The target is CDP-4-dehydro-6-deoxyglucose reductase from Burkholderiales.

Target sequence: MKARIEPGGFDFDTEPGLTLLQSAAAAGIELPSSCRNGTCRTCISKLRAGEVRYRIEWPGVSADEKAEGWILPCVAEPLGDVTLDVPHAFSHF

Starting binder: SNYNMMKKFRDIMDRYIKATGGSRDAKHMKRNFLDMMKEAVKRGKGKELEKIVNKYADKIAKLIKISPKKAEDEFNRMHLDIMILLEQQ

Here is the predicted structure of the unmutated complex.
């Protein structure tokens, strides 16, 4: 599966068992993060296309935010191809 | 009581929201906490939840006056404790 990061234009491979943060890191792409346990909301990003599931039941994103497409990549796993708005993402490569 | 615990939580959360200038993040934190706390009470864990609220409430109230960022960090620790409570059978 594939993830696309905008506006930076980065693409990376994803797997159903990895979080988006984990898959991005494996590809050398840095996304915002701090706690990495789903509470601090530093990684919050807008999902423009695709779907995710959470590896924890109570992520720090509200039901209203989920309905608007806000996700936490540190605990979100893709269900297929996804596109994210992450303005501060960058590639180490 | 569950009512008194929920009122105590709402009081500190509303003061935190005011201290952040009504930030979007703080308002969504409140909604997330209330949803988790409602579920914990529904699962019969109200006494355990009250212990968690009491563990954090006084420190958060003091930190709001000093550093909203440090108060946020304590709210995040409280979030983890409630998540752990909800994962127990």
């Amino acid at each position: 599966m594939k993830a696309r990061i905008e506006p930076g234009g980065f693409d990376f491979d994803t797997e159903p068992g990895l979080t988006l943060l984990q898959s991005a890191a494996a590809a050398g792409i840095e996304l915002p993060s701090s706690c990495r346990n789903g509470t601090c909301r530093t990684c919050i990003s807008k999902l423009r296309a695709g779907e995710v599931r959470y590896r924890i039941e109570w992520p720090g994103v509200s039901a209203d935010e989920k309905a608007e497409g806000w996700i936490l990549p540190c605990v979100a796993e893709p269900l297929g191809d996804v596109t994210l708005d992450v303005p501060h993402a960058f590639s180490h490569f | 009581s569950n009512y008194n615990m929920m009122k105590k939580f709402r009081d500190i959360m509303d003061r935190y929201i005011k201290a952040t200038g009504g930030s979007r993040d703080a308002k969504h934190m409140k909604r997330n906490f209330l949803d988790m706390m409602k579920e914990a009470v529904k699962r019969g864990k109200g006494k355990e939840l009250e212990k968690i609220v009491n563990k954090y409430a006084d420190k958060i109230a003091k930190l709001i006056k000093i550093s909203p960022k440090k108060a946020e960090d304590e709210f995040n620790r409280m979030h983890l404790d409630i998540m752990i409570l909800l994962e127990q059978q």

Every structure and binding outcome here is a prediction drawn from models of the complex, not a measurement.

## Design 1: positions 24 and 28

We begin with R24→H and H28→Y in the binder's second helix. R24 forms salt bridges with target E65 and E68, though it sits near the like-charged R41. H28 hydrogen-bonds to target S62 and rests against E65.

The predicted effect is strongly negative, and we keep the starting binder as our working design. The variant has no reliable placement on the target. Losing arginine's charge or crowding S62 with tyrosine could each be responsible.

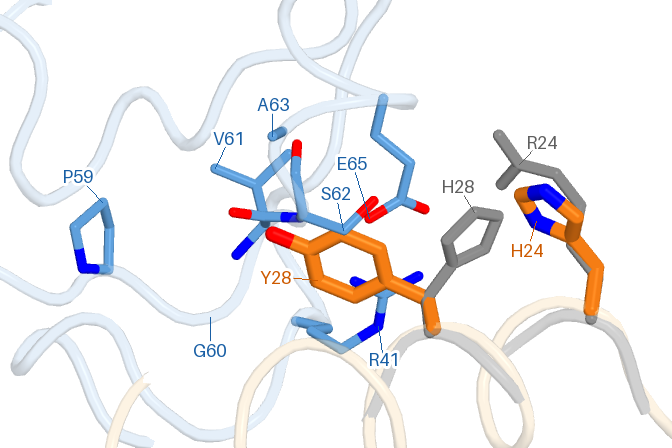
R24→H and H28→Y, overlaid on the earlier pose near target R41, S62 and E65, with old side chains gray, new ones orange and target residues blue. Dashes in these pictures mark polar contacts in a single prediction; the text goes by what most predictions agree on, which may be fewer bonds.

## Design 2: positions 76 and 83

Now take N76→L and M83→F in the fourth helix. N76 lies against target T39 and C40, and M83 against I56 and W58.

This pair is predicted to destabilize the complex greatly, leaving its arrangement uncertain. Both swaps sound attractive for packing, but leucine gives up a polar amide, and a rigid ring may not fit where flexible methionine does.

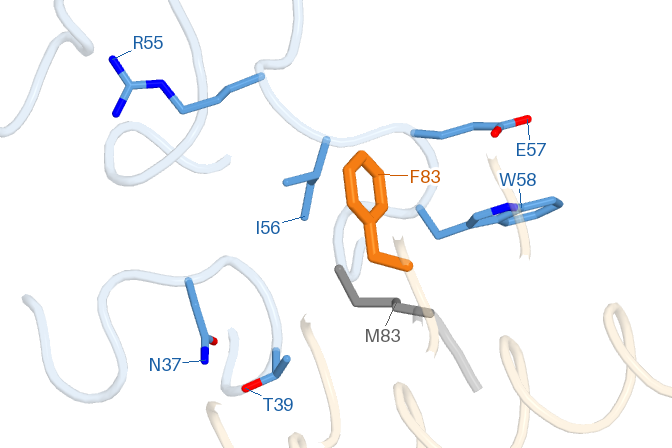
M83→F with target residues including I56 and W58.

## Design 3: positions 4 and 87

Next come N4→L in the first helix and E87→Q in the fourth. Neither original residue keeps up any contact with the target.

The predicted effect is large and positive, so this becomes the working design. L4 stays out of the interface, while Q87 grazes target E57. Binder N32 gains a hydrogen bond to target W58 as D35 eases away from that ring. Removing a negative charge near E57 may relieve repulsion, and leucine may favor the binder's helix, but we cannot divide the credit.

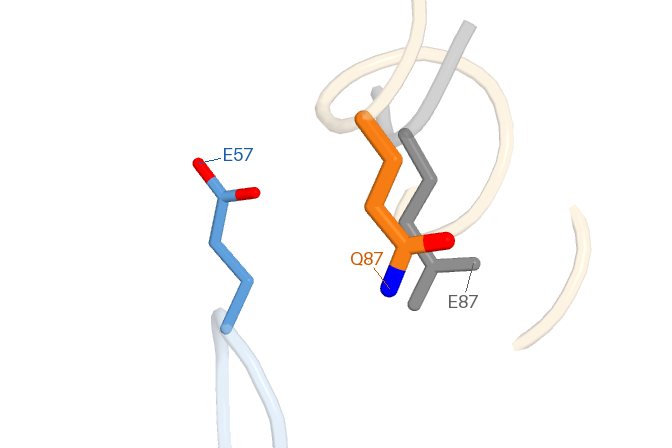
E87→Q beside target E57.

## Design 4: position 25

Consider D25→E alone. This second-helix aspartate forms a salt bridge with target R41 and sits near the like-charged E65.

The swap is predicted to destabilize the complex severely, and no dependable binding mode emerges. The charge is unchanged, so the likely issue is geometry: one extra methylene may position the acid less favorably.

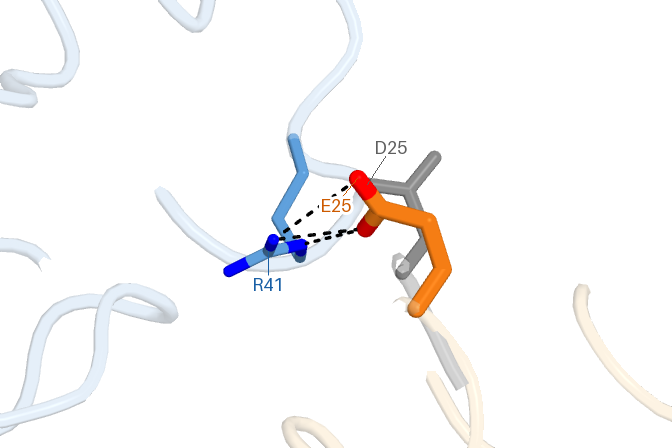
D25→E beside target R41.

## Design 5: positions 25 and 35

Here we pair D25→S with D35→A, both in the second helix. D25 is the partner of target R41, while D35 only brushes W58 and A63.

We get a strongly negative predicted effect, with the binder's position unresolved. Serine cannot form a salt bridge, which is a plausible explanation, although the alanine may contribute.

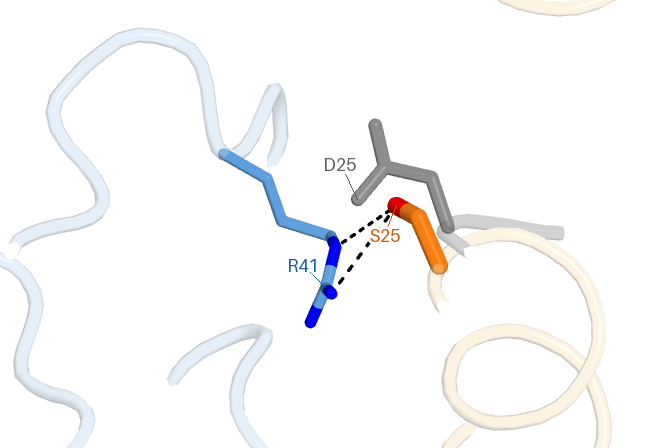
D25→S beside target R41.

## Design 6: position 31

Further along the second helix, we try R31→Q. The arginine leans on target S62 and forms a salt bridge with D64.

This swap is predicted to stabilize the complex, and we carry it forward. Q31 sits against both S62 and D64 and hydrogen-bonds to each. An amide can donate and accept hydrogen bonds, and that fit appears to be worth more here than an exposed salt bridge.

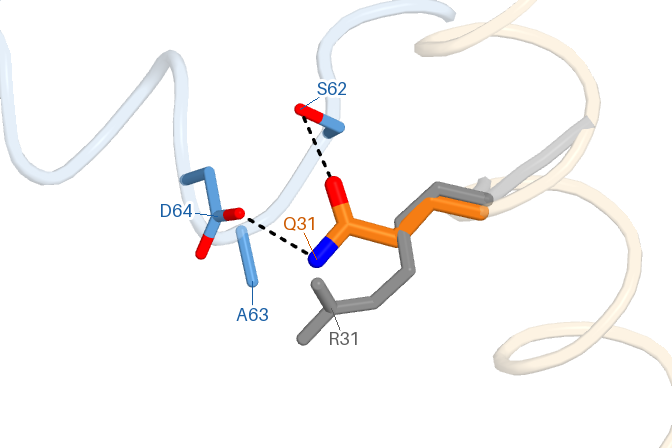
R31→Q with target S62, A63 and D64.

## Design 7: positions 36 and 76

Now we change both interface helices, with M36→L and N76→G. M36 rests on target W58, and N76 on T39 and C40.

The predicted effect is heavily negative, and the model cannot place the binder with confidence. Glycine removes the side chain and tends to loosen a helix, while branched leucine may follow the tryptophan's surface less well than methionine. Either could be at fault.

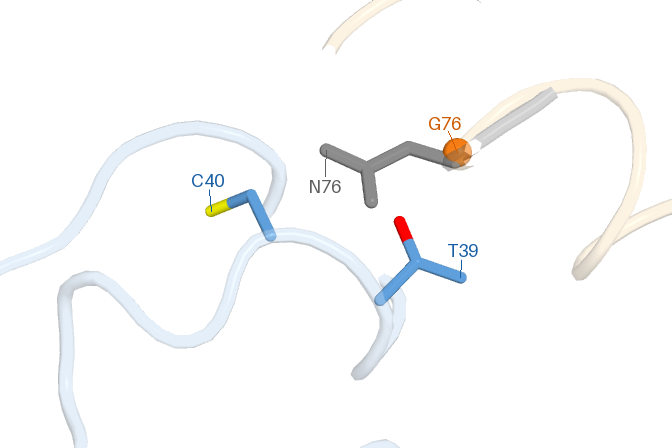
N76→G, overlaid on the earlier pose beside target T39 and C40.

## Design 8: positions 35 and 87

Our next swaps are D35→N and Q87→D. Both binder residues make only glancing contact, D35 with target W58 and A63, and Q87 with E57.

Together they are predicted to destabilize the complex sharply, with no trustworthy pose. Aspartate restores a negative charge near E57, which fits the repulsion idea from design 3, though we cannot exclude a cost from N35.

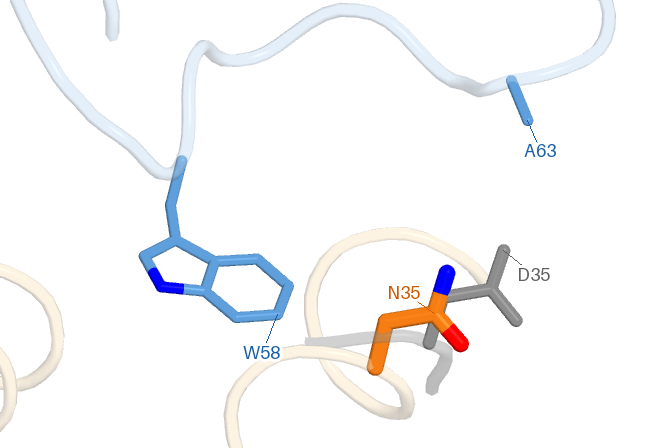
D35→N with target W58 and A63.

## Design 9: positions 28 and 36

Take H28→E with M36→W. The histidine hydrogen-bonds to target S62 and touches E65, and the methionine lies on W58.

Here the predicted effect is very negative, and the docking is uncertain. Glutamate would bring a negative charge toward target D64 and E65, and tryptophan may be too bulky for methionine's space.

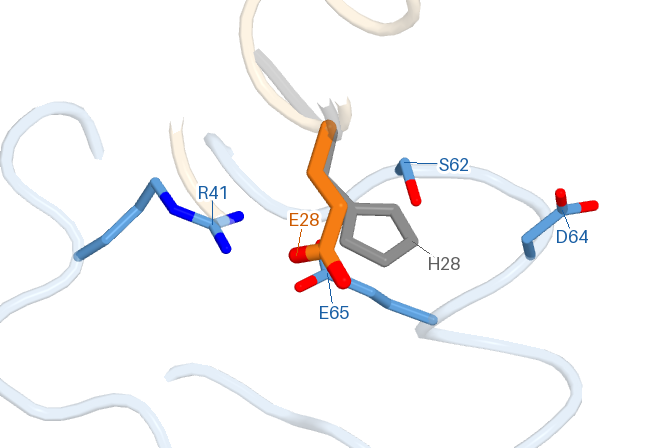
H28→E, overlaid on the earlier pose near target R41, S62, D64 and E65.

## Design 10: positions 36 and 86

With M36→V and L86→A, we shorten two binder side chains. Both contact target W58, and L86, in the fourth helix, also meets E57.

The combination is predicted to destabilize the complex substantially. There is no convincing pose to inspect, but the smaller residues probably leave too much of the tryptophan uncovered.

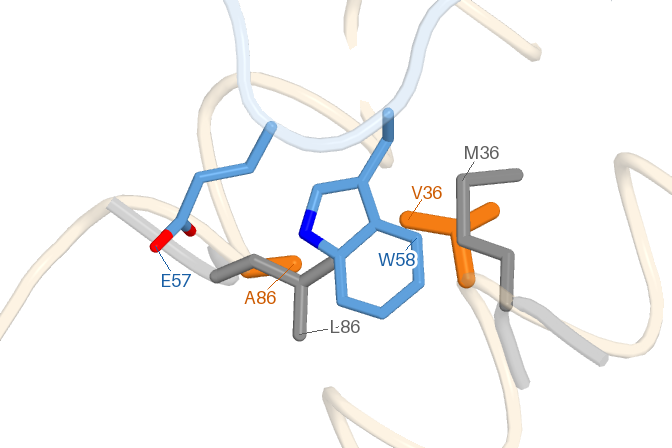
L86→A and M36→V with target E57 and W58.

## Design 11: position 31

Now for Q31→N. The glutamine touches and hydrogen-bonds to target S62 and D64.

The predicted effect is negative, so glutamine stays. N31 holds no lasting contact with the target. Binder D25 is no longer close to the like-charged target E65, but that evidently does not compensate. Asparagine offers the same amide on a shorter arm, suggesting that reach matters here.

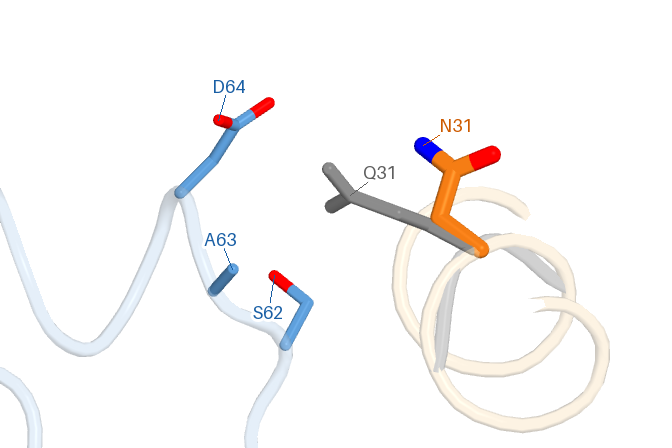
Q31→N with target S62, A63 and D64.

## Design 12: positions 54 and 86

We turn to N54→D and L86→F. N54, in the third helix, has no persistent target contact, while L86 lies against target E57 and W58.

This pair is predicted to stabilize the complex, and both swaps enter the working design. D54 remains outside the interface, and F86 meets the same partners as leucine. Binder L80 settles against target N37 and T39, while binder R43 loses its salt bridge to E57. A broad aromatic ring may cover W58 better, although D54 could also help indirectly.

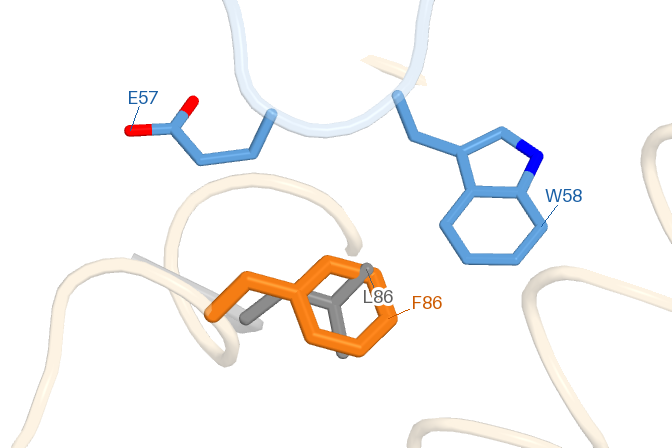
L86→F with target E57 and W58.

## Design 13: positions 25 and 86

Next we combine D25→E with F86→L. D25 pairs with target R41, and F86 rests against E57 and W58.

The result is a large negative predicted effect. E25 still bridges to R41, but L86 only skims E57 and W58. Binder Q31 loses its hold on target D64, and L80 loses N37, while the R43 bridge to E57 returns. So keeping the R41 salt bridge is not enough. Since D25→E also fared badly alone, we cannot assign this loss to leucine.

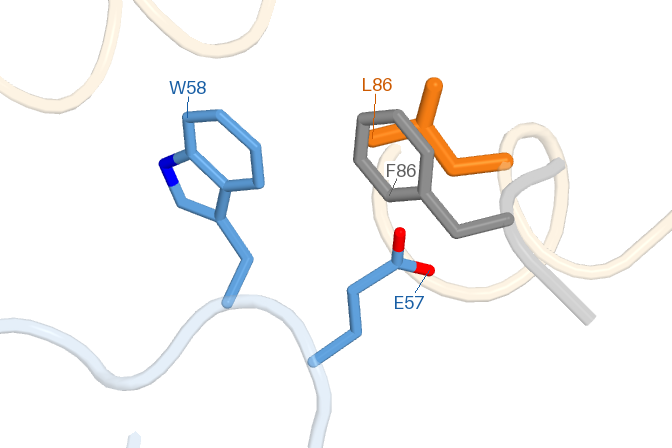
F86→L with target E57 and W58.

## Design 14: position 80

Look now at L80→Q in the fourth helix. The leucine nestles against target N37 and T39.

The swap is predicted to destabilize the complex, and we keep leucine. Q80 touches N37 and hydrogen-bonds to it, but the T39 contact disappears. The new bond apparently does not repay the loss of nonpolar packing against the threonine.

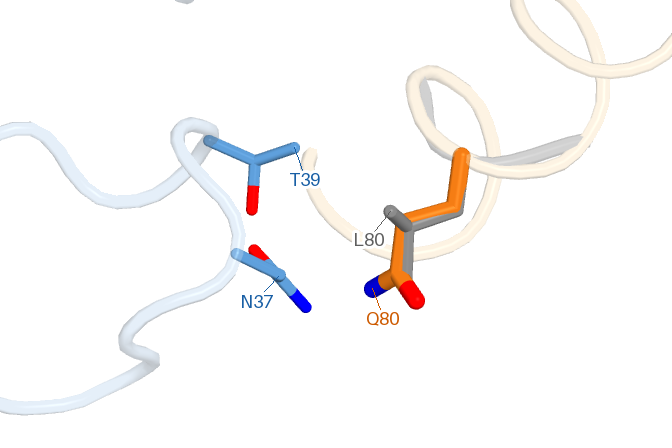
L80→Q with target N37 and T39.

## Design 15: positions 36 and 87

Here we make M36→R and Q87→P. M36 contacts target W58, and Q87, in the working design, both touches and hydrogen-bonds to E57.

The predicted effect is severely negative, with no well-defined complex. Arginine puts a charge into a nonpolar contact, while proline removes the amide and may distort the end of the helix. We cannot separate the two.

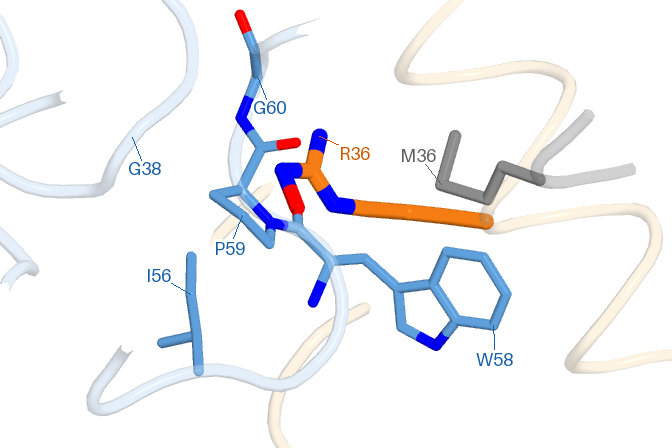
M36→R with target residues including W58, P59 and G60.

## Design 16: position 86

Consider F86→V on its own. The phenylalanine lies across target E57 and W58.

This swap is predicted to destabilize the complex greatly. V86 hardly reaches either residue. Binder R43 regains its salt bridge to target E57, and Q87 gains a hydrogen bond to the E57 backbone, yet neither makes up the difference. This is our most direct evidence that position 86 benefits from a large side chain.

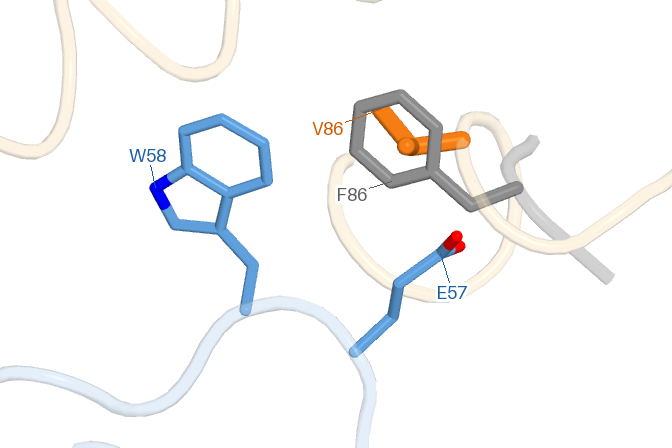
F86→V with target E57 and W58.

## What this target wants from a binder

The best binder overall is design 12, carrying N4→L, R31→Q, N54→D, L86→F and E87→Q. Its interface is modeled with confidence, and its predicted binding is far better than that of the starting binder.

Final binder: SNYLMMKKFRDIMDRYIKATGGSRDAKHMKQNFLDMMKEAVKRGKGKELEKIVDKYADKIAKLIKISPKKAEDEFNRMHLDIMILFQQQ

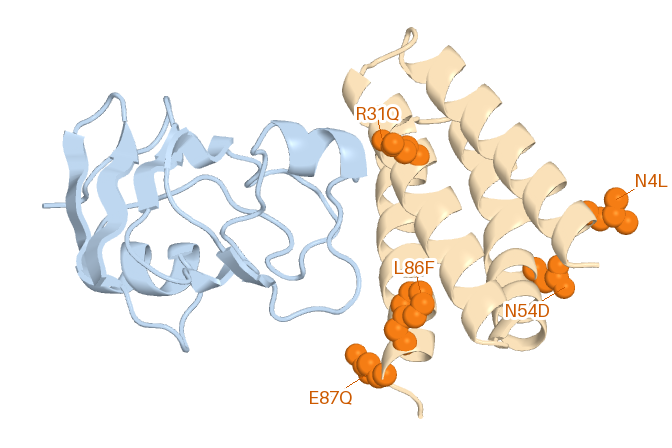
The whole final complex, with the target pale blue, the binder pale orange and side chains that differ from the start as orange spheres.

The predictions favor two helices that enclose target W58 on its loop. Binder M36, E39, M83 and F86 surround that tryptophan, while N32 hydrogen-bonds to it and H79 to its backbone. A large aromatic residue is favored at 86. Methionine is the safest choice at 36 and 83, although its replacements always came with another swap.

Around that center, the predictions favor a short acid at binder position 25 for target R41, histidine at 28 for S62, and glutamine's long amide at 31 for S62 and D64. On the fourth helix, they favor keeping N76 against target T39 and C40, nonpolar leucine at 80 against N37 and T39, and neutral glutamine at 87 beside E57.

They argue against shrinking the side chains around W58, lengthening the acid at 25, shortening the amide at 31, or trading leucine's packing at 80 for a hydrogen bond. More tentatively, they discourage acids at 28 and 87, which face acidic parts of the target.